# Fitting a minibinder to an ABC transporter substrate-binding protein

The target is an ABC transporter substrate-binding protein from the Bacteroidota/Chlorobiota group: MLYQNLYTRLLTLTLLTVMFTSPFLVPSAQAQETEADLMAMLEQRDKDIKQRLGGSGELPDAEKEELKAVVNDMIDFAAMGEAALGTHWDGLSEEQQTDFVQVFGDIVRHQSLSDVDIYRASVSYDAVDMDGNQAWVTTTTIYKEVPAKVEYDFLLKGGIWRARDIVLDDVSTVGGYSRSFQSVIRKRGFDALMNSLNKRLARTRS

The starting design is a 79-residue helical minibinder: DEDEDEDEEEFLEEFKELYEIFKKKIKKSNGGFNPLFFIFVYTILQDFYEVFKDIYPDNIKLLKRMQEMLEELKEMMRR

Modelled complex:
Amino acid sequence: MLYQNLYTRLLTLTLLTVMFTSPFLVPSAQAQETEADLMAMLEQRDKDIKQRLGGSGELPDAEKEELKAVVNDMIDFAAMGEAALGTHWDGLSEEQQTDFVQVFGDIVRHQSLSDVDIYRASVSYDAVDMDGNQAWVTTTTIYKEVPAKVEYDFLLKGGIWRARDIVLDDVSTVGGYSRSFQSVIRKRGFDALMNSLNKRLARTRS
Amino acid sequence: DEDEDEDEEEFLEEFKELYEIFKKKIKKSNGGFNPLFFIFVYTILQDFYEVFKDIYPDNIKLLKRMQEMLEELKEMMRR
Repeated sequence: MLYQNLYTRLLTLTLLTVMFTSPFLVPSAQAQETEADLMAMLEQRDKDIKQRLGGSGELPDAEKEELKAVVNDMIDFAAMGEAALGTHWDGLSEEQQTDFVQVFGDIVRHQSLSDVDIYRASVSYDAVDMDGNQAWVTTTTIYKEVPAKVEYDFLLKGGIWRARDIVLDDVSTVGGYSRSFQSVIRKRGFDALMNSLNKRLARTRS
Repeated sequence: DEDEDEDEEEFLEEFKELYEIFKKKIKKSNGGFNPLFFIFVYTILQDFYEVFKDIYPDNIKLLKRMQEMLEELKEMMRR
């Protein structure tokens, strides 16, 4: 169990099993903005993810990649990356910002799936706090009979809700990456961070 | 390099702060610890370690200390 958990170490972003973009890829912004619409979307996404998973066992590689794509589409990697760089973001050129978001997104997208069983976890929606184009969603996710509080910072852009941050038992994804990234930028500069992330990406693809 | 000594101390403190949050959470769980939390936080700590290793590859002492903290967390989860 512990070794299998280490194998799945990068599935933290996959706790978004309750979200995906349906065939309504060009929804009206007004049609998707209410709390009831957000909750209906989350419930539908959970059903679709669980239908893709089936009852148990392994998934063929092609179906794993499709599930991975669905889960990763639920994350706003640009917004997550911007938040992770904090006050350093505004000091970057547009080219630097674009390069960072691409590399960061590739790393996180590649990390999103090793063990599909985590997507079978039971999710209950405890609260939704709507604030215009932002929504804070609190869930209880039960995995192997143990509950965890999982919270999502959703942004509405182009009629689609995507997560900027995922917080599990009060530990933020953005907060975790921010500690590392800002420390490196402060001490060694942005180019050093990018060199490290590119090395990380190369290791991940092998 | 004297700047590297200051860098080393500050990096270790950032890593250690997150490590202590994780340790405290494991202890508070009293046997009901959610494996998702371990996977989540350990991944963040491992990524932090990997970035630091790329920046300070020759600081064997610090890298070993960070590895020992990661291994301690894994051992705590085996119990």

At one end of the site, the target's strands and loops present Val146, Leu168 and Val171 beside the acidic Asp169. At the other, its helices carry Phe181, Val184 and Leu197, bordered by arginines and lysines. Residues numbered above 100 always belong to the target.

All structures and binding outcomes here are computed, with no affinity measurements behind them. Each mutant is built on, and compared with, the best design so far, called the template.

## The binder loop and the target's strands

Does N34H improve the binder's loop?

Result: Predicted binding is essentially unchanged, and the template stays. Asn34 hydrogen-bonds to the backbone of target Val146 and Pro147. Histidine gives up those bonds but lies against more of the surface, including Thr141 and Tyr143, which may compensate.

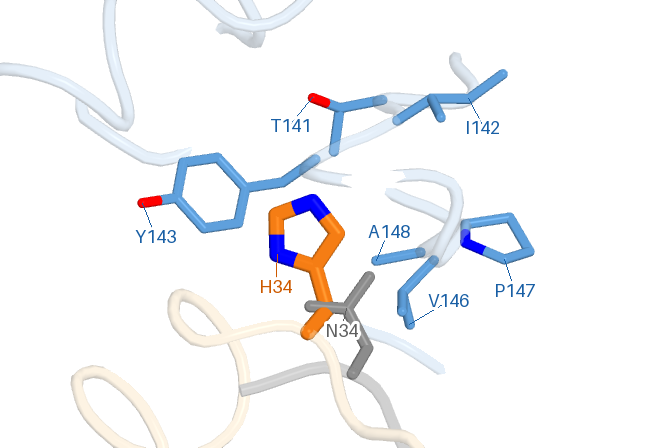
N34H near target Thr141, Tyr143, Val146 and Pro147, with the old side chain gray, the new one orange and target residues blue. Dashes in these pictures mark polar contacts in a single prediction; some don't hold up in repeat predictions, and the text doesn't count them.

What about G32N, in the same loop?

Result: G32N is predicted to strengthen binding and joins the template. Like glycine, Asn32 only grazes target Val146, so direct contact does not explain the gain. Replacing flexible glycine may settle the loop, where Asn34 now bonds to the backbone of Thr141 instead of Pro147.

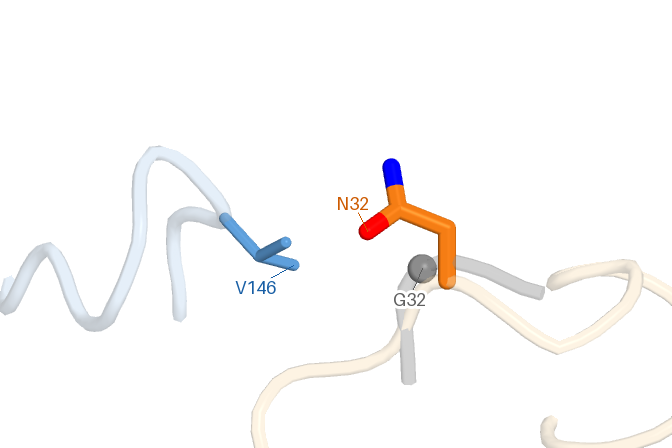
G32N beside target Val146, with the old binder overlaid on the new pose.

How does D1S/F37V fare?

Result: The pair is predicted to be tolerated, but is not kept. Binder position 1 makes no lasting contact. Phe37 rests on target Leu168, Asp169 and Val171, while valine reaches only Asp169, suggesting that the ring is dispensable.

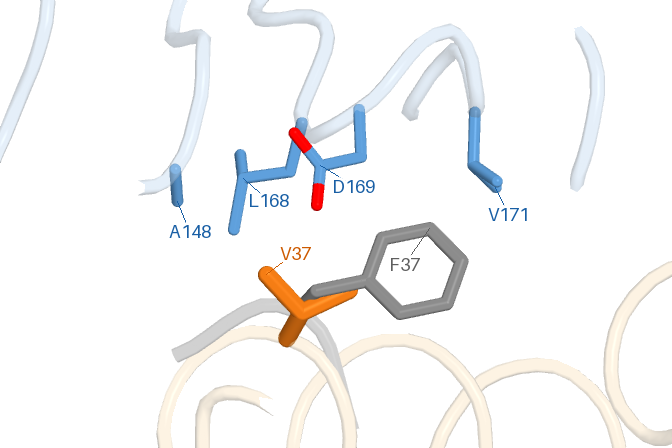
F37V beside target Leu168, Asp169 and Val171.

What does E4F/F37I/F48A/E50Y do?

Result: Predicted binding is reduced. Ile37 stays against target Leu168, but Ala48 loses the packing that Phe48 had with Arg179 and Ser180. The salt bridges from Glu4 to Arg188 and Glu50 to Arg203 also disappear. Any of these losses could contribute.

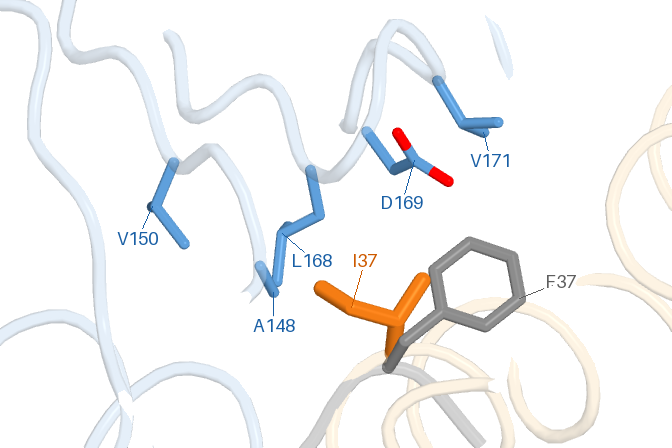
F37I with target Ala148, Leu168, Asp169 and Val171.

And F37D by itself?

Result: It is predicted to be severely damaging. Asp37 still touches target Leu168, but brings a negative charge close to Asp169. Since valine is tolerated here, repulsion and the cost of burying a charge are likelier causes than smaller size.

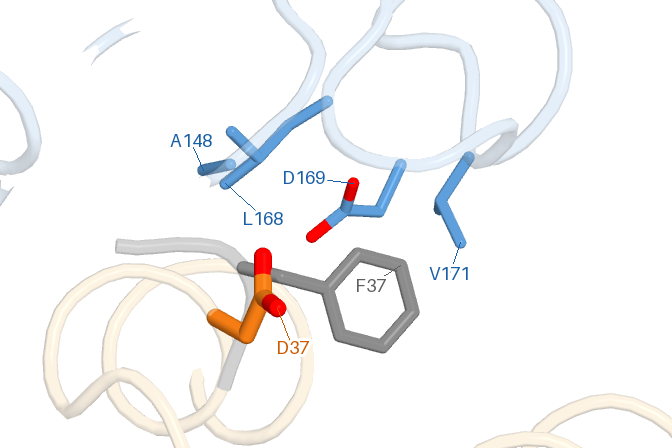
F37D next to target Leu168 and Asp169.

## The target helix from Arg179 to Arg188

Does D7M/E17D/L18F/T43S suit this surface?

Result: The mutant is a poorer predicted binder. Phe18 adds packing against target Val171, Gly176 and Arg179, and Asp17 preserves the salt bridge to Arg179. However, Met7 cannot form the old salt bridge with Lys187, and Ser43 loses a faint contact with Gln111. More packing in one spot does not ensure a better interface.

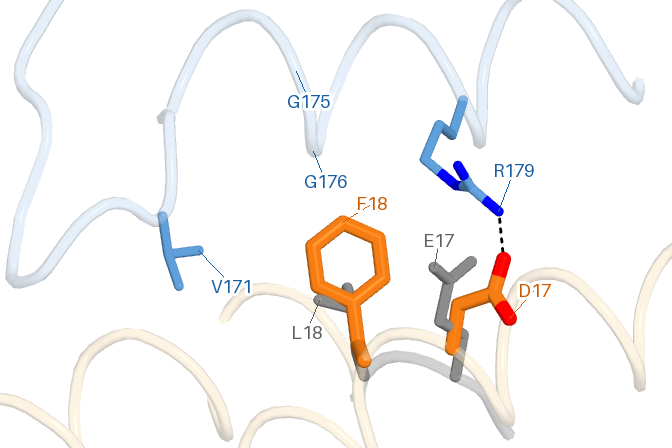
L18F and E17D near target Val171, Gly176 and Arg179.

What happens when F11L/I55V shrinks two hydrophobic side chains?

Result: Predicted binding is improved, and both mutations are carried forward. Position 11 trades target Ser183 and Val184 for Lys187, while binder Phe52 picks up Val184. Val55 leaves Ala192, stays against Val184 and Arg188, and adds a backbone hydrogen bond to Arg188. The helices may sit together better, though neither mutation can be credited alone.

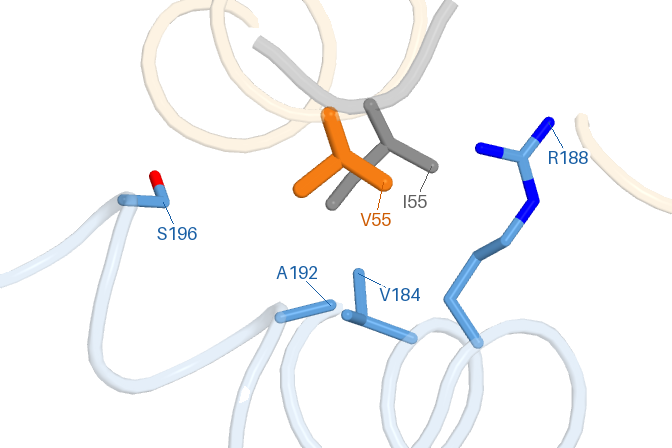
I55V among target Val184, Arg188 and Ala192.

How does the polar V55N compare?

Result: It is predicted to weaken binding greatly. Asn55 makes the same contacts as valine, so these offer no explanation. Plausibly, its amide sheds water to lie against target Val184 and gets no new hydrogen bond in return.

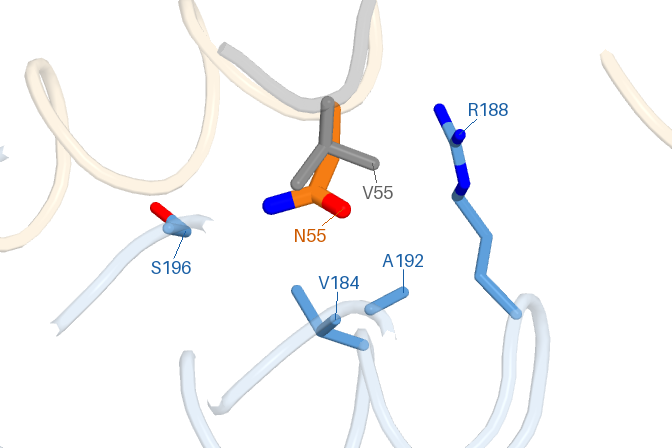
V55N beside target Val184 and Arg188.

## Across the strands and helices

What comes of E14Y/N34S/E50L/V51A?

Result: Predicted binding is sharply reduced. Tyr14 lies against target Arg179 but forfeits the salt bridge, and Leu50 loses the one to Arg203. Ser34 lacks asparagine's bonds to the backbone of Thr141 and Val146, while Ala51 shortens a side chain already scarcely in reach. The blame may be shared.

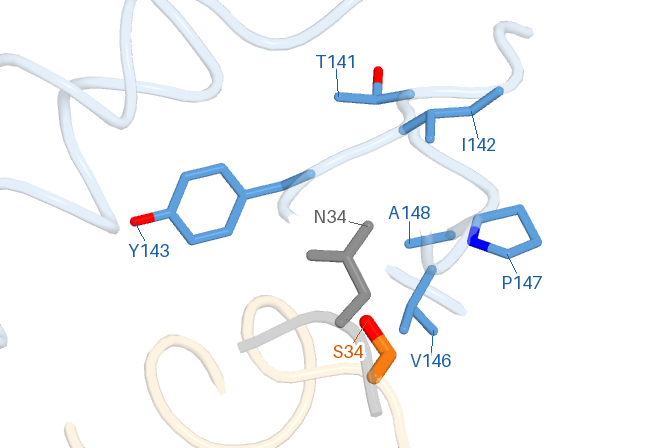
N34S near target Thr141, Val146, Pro147 and Ala148.

What comes of F37V/V41F/D47L/V51I, along the binder's third helix?

Result: The set is predicted to be advantageous and becomes the template. Ile51 nestles against target Phe181, Leu193 and Leu197, which valine only brushed. Leu47 exchanges aspartate's hydrogen bonds and salt bridge for packing against Tyr177 and Arg200. Phe41 spans Leu168 and Val171 as Val37 retreats to Leu168. Together they suggest a closer hydrophobic fit.

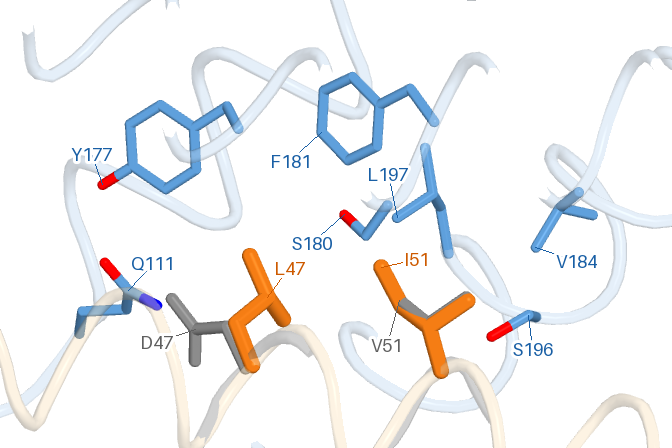
V51I and D47L with target Tyr177, Phe181 and Leu197.

Does E14K/F40T make a difference?

Result: Predicted binding is about the same, so the template stands. Lys14 loses the salt bridge to target Arg179, and Thr40 hardly reaches Leu168, where Phe40 rested. The binder also shifts, pairing its Glu4 with Arg188, which may offset those losses.

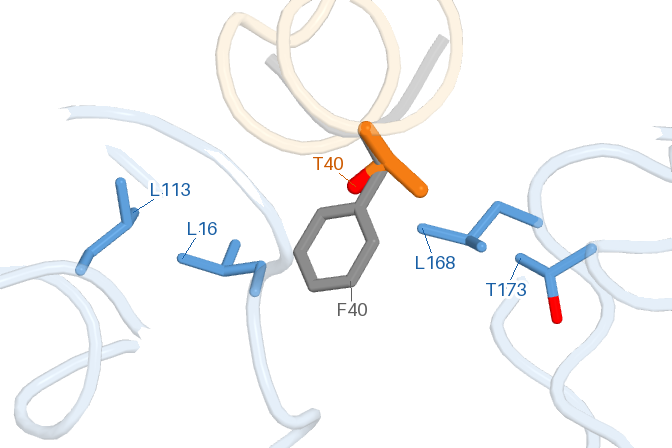
F40T near target Leu168 and Thr173.

What about swapping acid and amide with E10Q/N34D?

Result: This is a far poorer predicted binder. Gln10 gives up the salt bridge to target Lys187. Asp34 touches Tyr143 but loses the bonds to the backbone of Thr141 and Val146, perhaps because its charged side chain cannot donate hydrogen bonds. Either mutation could be responsible.

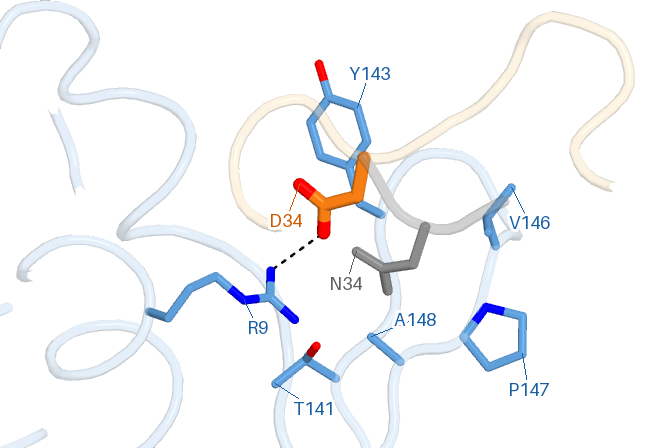
N34D beside target Thr141, Tyr143 and Val146.

## The polar rim and the binder's outer surface

How does F22Y/F33N/F52K/D54E perform?

Result: It is predicted to be tolerated, and is not adopted. Tyr22 keeps the contact with target Val171, and position 33 remains peripheral. Lys52 replaces packing on Ser183 and Val184 with a hydrogen bond to Ser183, while Glu54 moves a salt bridge from Arg200 to Arg203. These look like even trades.

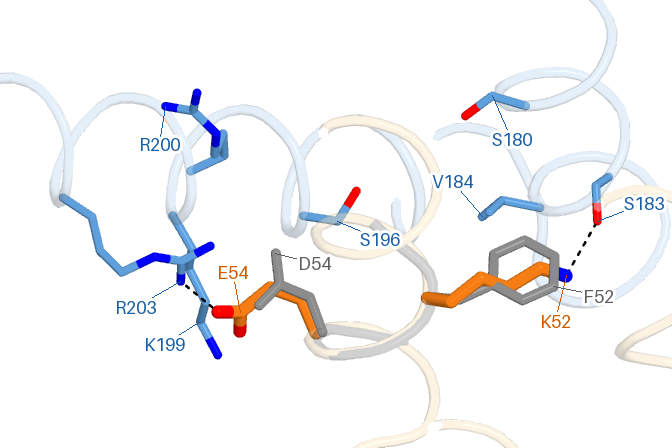
D54E and F52K with target Ser183, Val184, Arg200 and Arg203.

What does E14K do alone?

Result: It is predicted to weaken binding. A salt bridge to target Arg179 gives way to a positive charge near Arg179 and Arg186, and binder Ile51 and Phe52 lose packing. Alongside F40T, the shifted pose may have masked this cost.

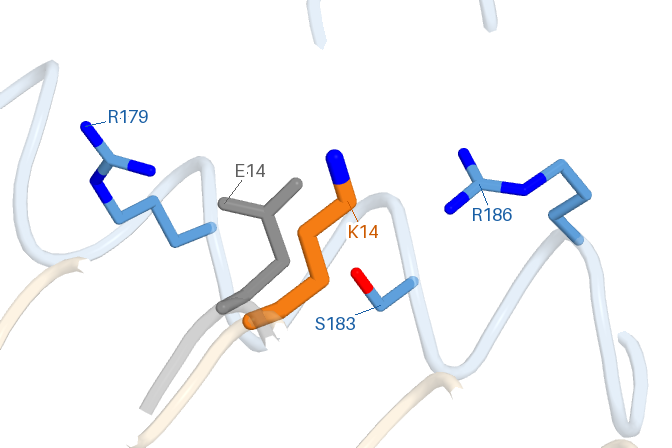
E14K near target Arg179, Ser183 and Arg186.

Does M76L, in the binder's fourth helix, matter?

Result: Predicted binding is unchanged, and Met76 stays. Neither side chain has a lasting contact with the target.

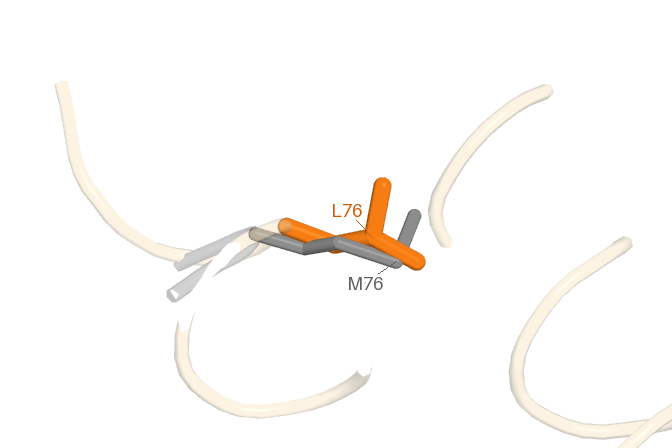
M76L, with no target residue near enough to draw.

What is the effect of D5W/D54H?

Result: The pair is predicted to be neutral and is left out. Position 5 stays off the interface. His54 loses the salt bridge to target Arg200 and the hydrogen bond to Ser196, yet still leans on Ser196 and Lys199. An acid seems optional here.

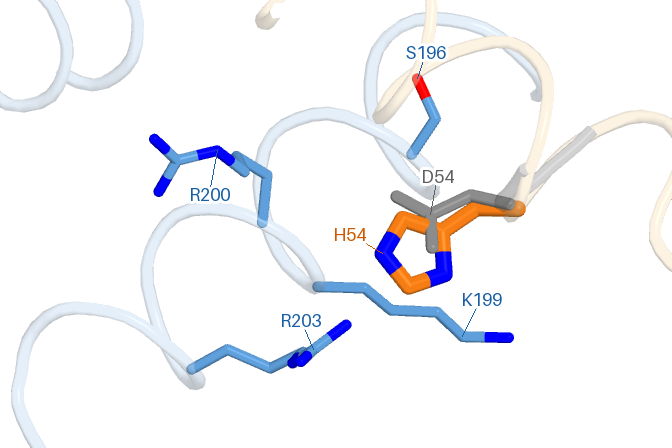
D54H beside target Ser196, Lys199 and Arg200.

And adding a hydroxyl with F33Y?

Result: It is predicted to be tolerated, leaving the template as it is. Tyr33 turns a glancing contact with target Asp169 into a hydrogen bond, but binder Phe22 and Lys25 come away from Val171, possibly cancelling the benefit.

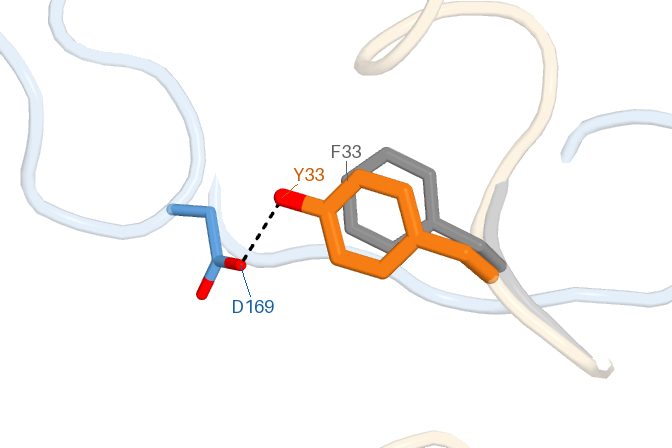
F33Y next to target Asp169.

## What this target wants

The best design carries F11L/G32N/F37V/V41F/D47L/V51I/I55V and is a far better predicted binder than the start, with a confidently modelled interface: DEDEDEDEEELLEEFKELYEIFKKKIKKSNGNFNPLVFIFFYTILQLFYEIFKDVYPDNIKLLKRMQEMLEELKEMMRR

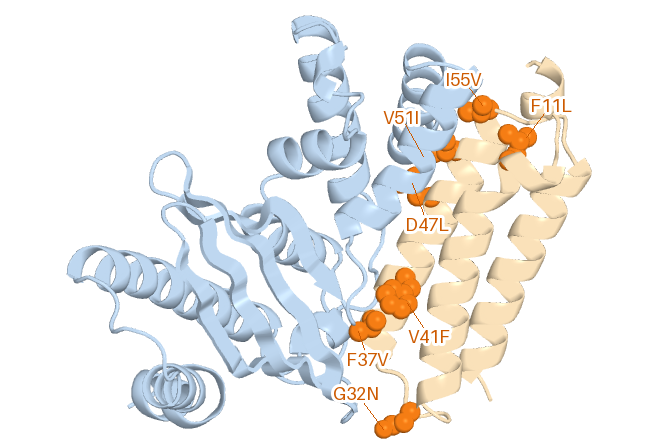
The final complex, with the target pale blue, the binder pale orange and mutated side chains as orange spheres.

The predictions favor a hydrophobic face along the binder's third helix. Val37 and Phe41 cover the target's Leu168 and Val171 patch, Leu47 meets Tyr177, Phe48 rests on Arg179 and Ser180, Ile51 reaches Phe181, Leu193 and Leu197, and Val55 sits on Val184. Fit appears to matter more than bulk.

Around that face, they favor binder Glu14 opposite Arg179, and Asn32 over glycine in the loop. Keeping Glu10 near Lys187 and asparagine or histidine at position 34 also looks useful, although the losses at both positions come from combined mutations. Positions 33, 52 and 54 appear more forgiving.

The changes most clearly predicted to hurt are aspartate at 37 beside target Asp169, polar asparagine at 55 and, on its own, lysine at 14 facing the target's arginines.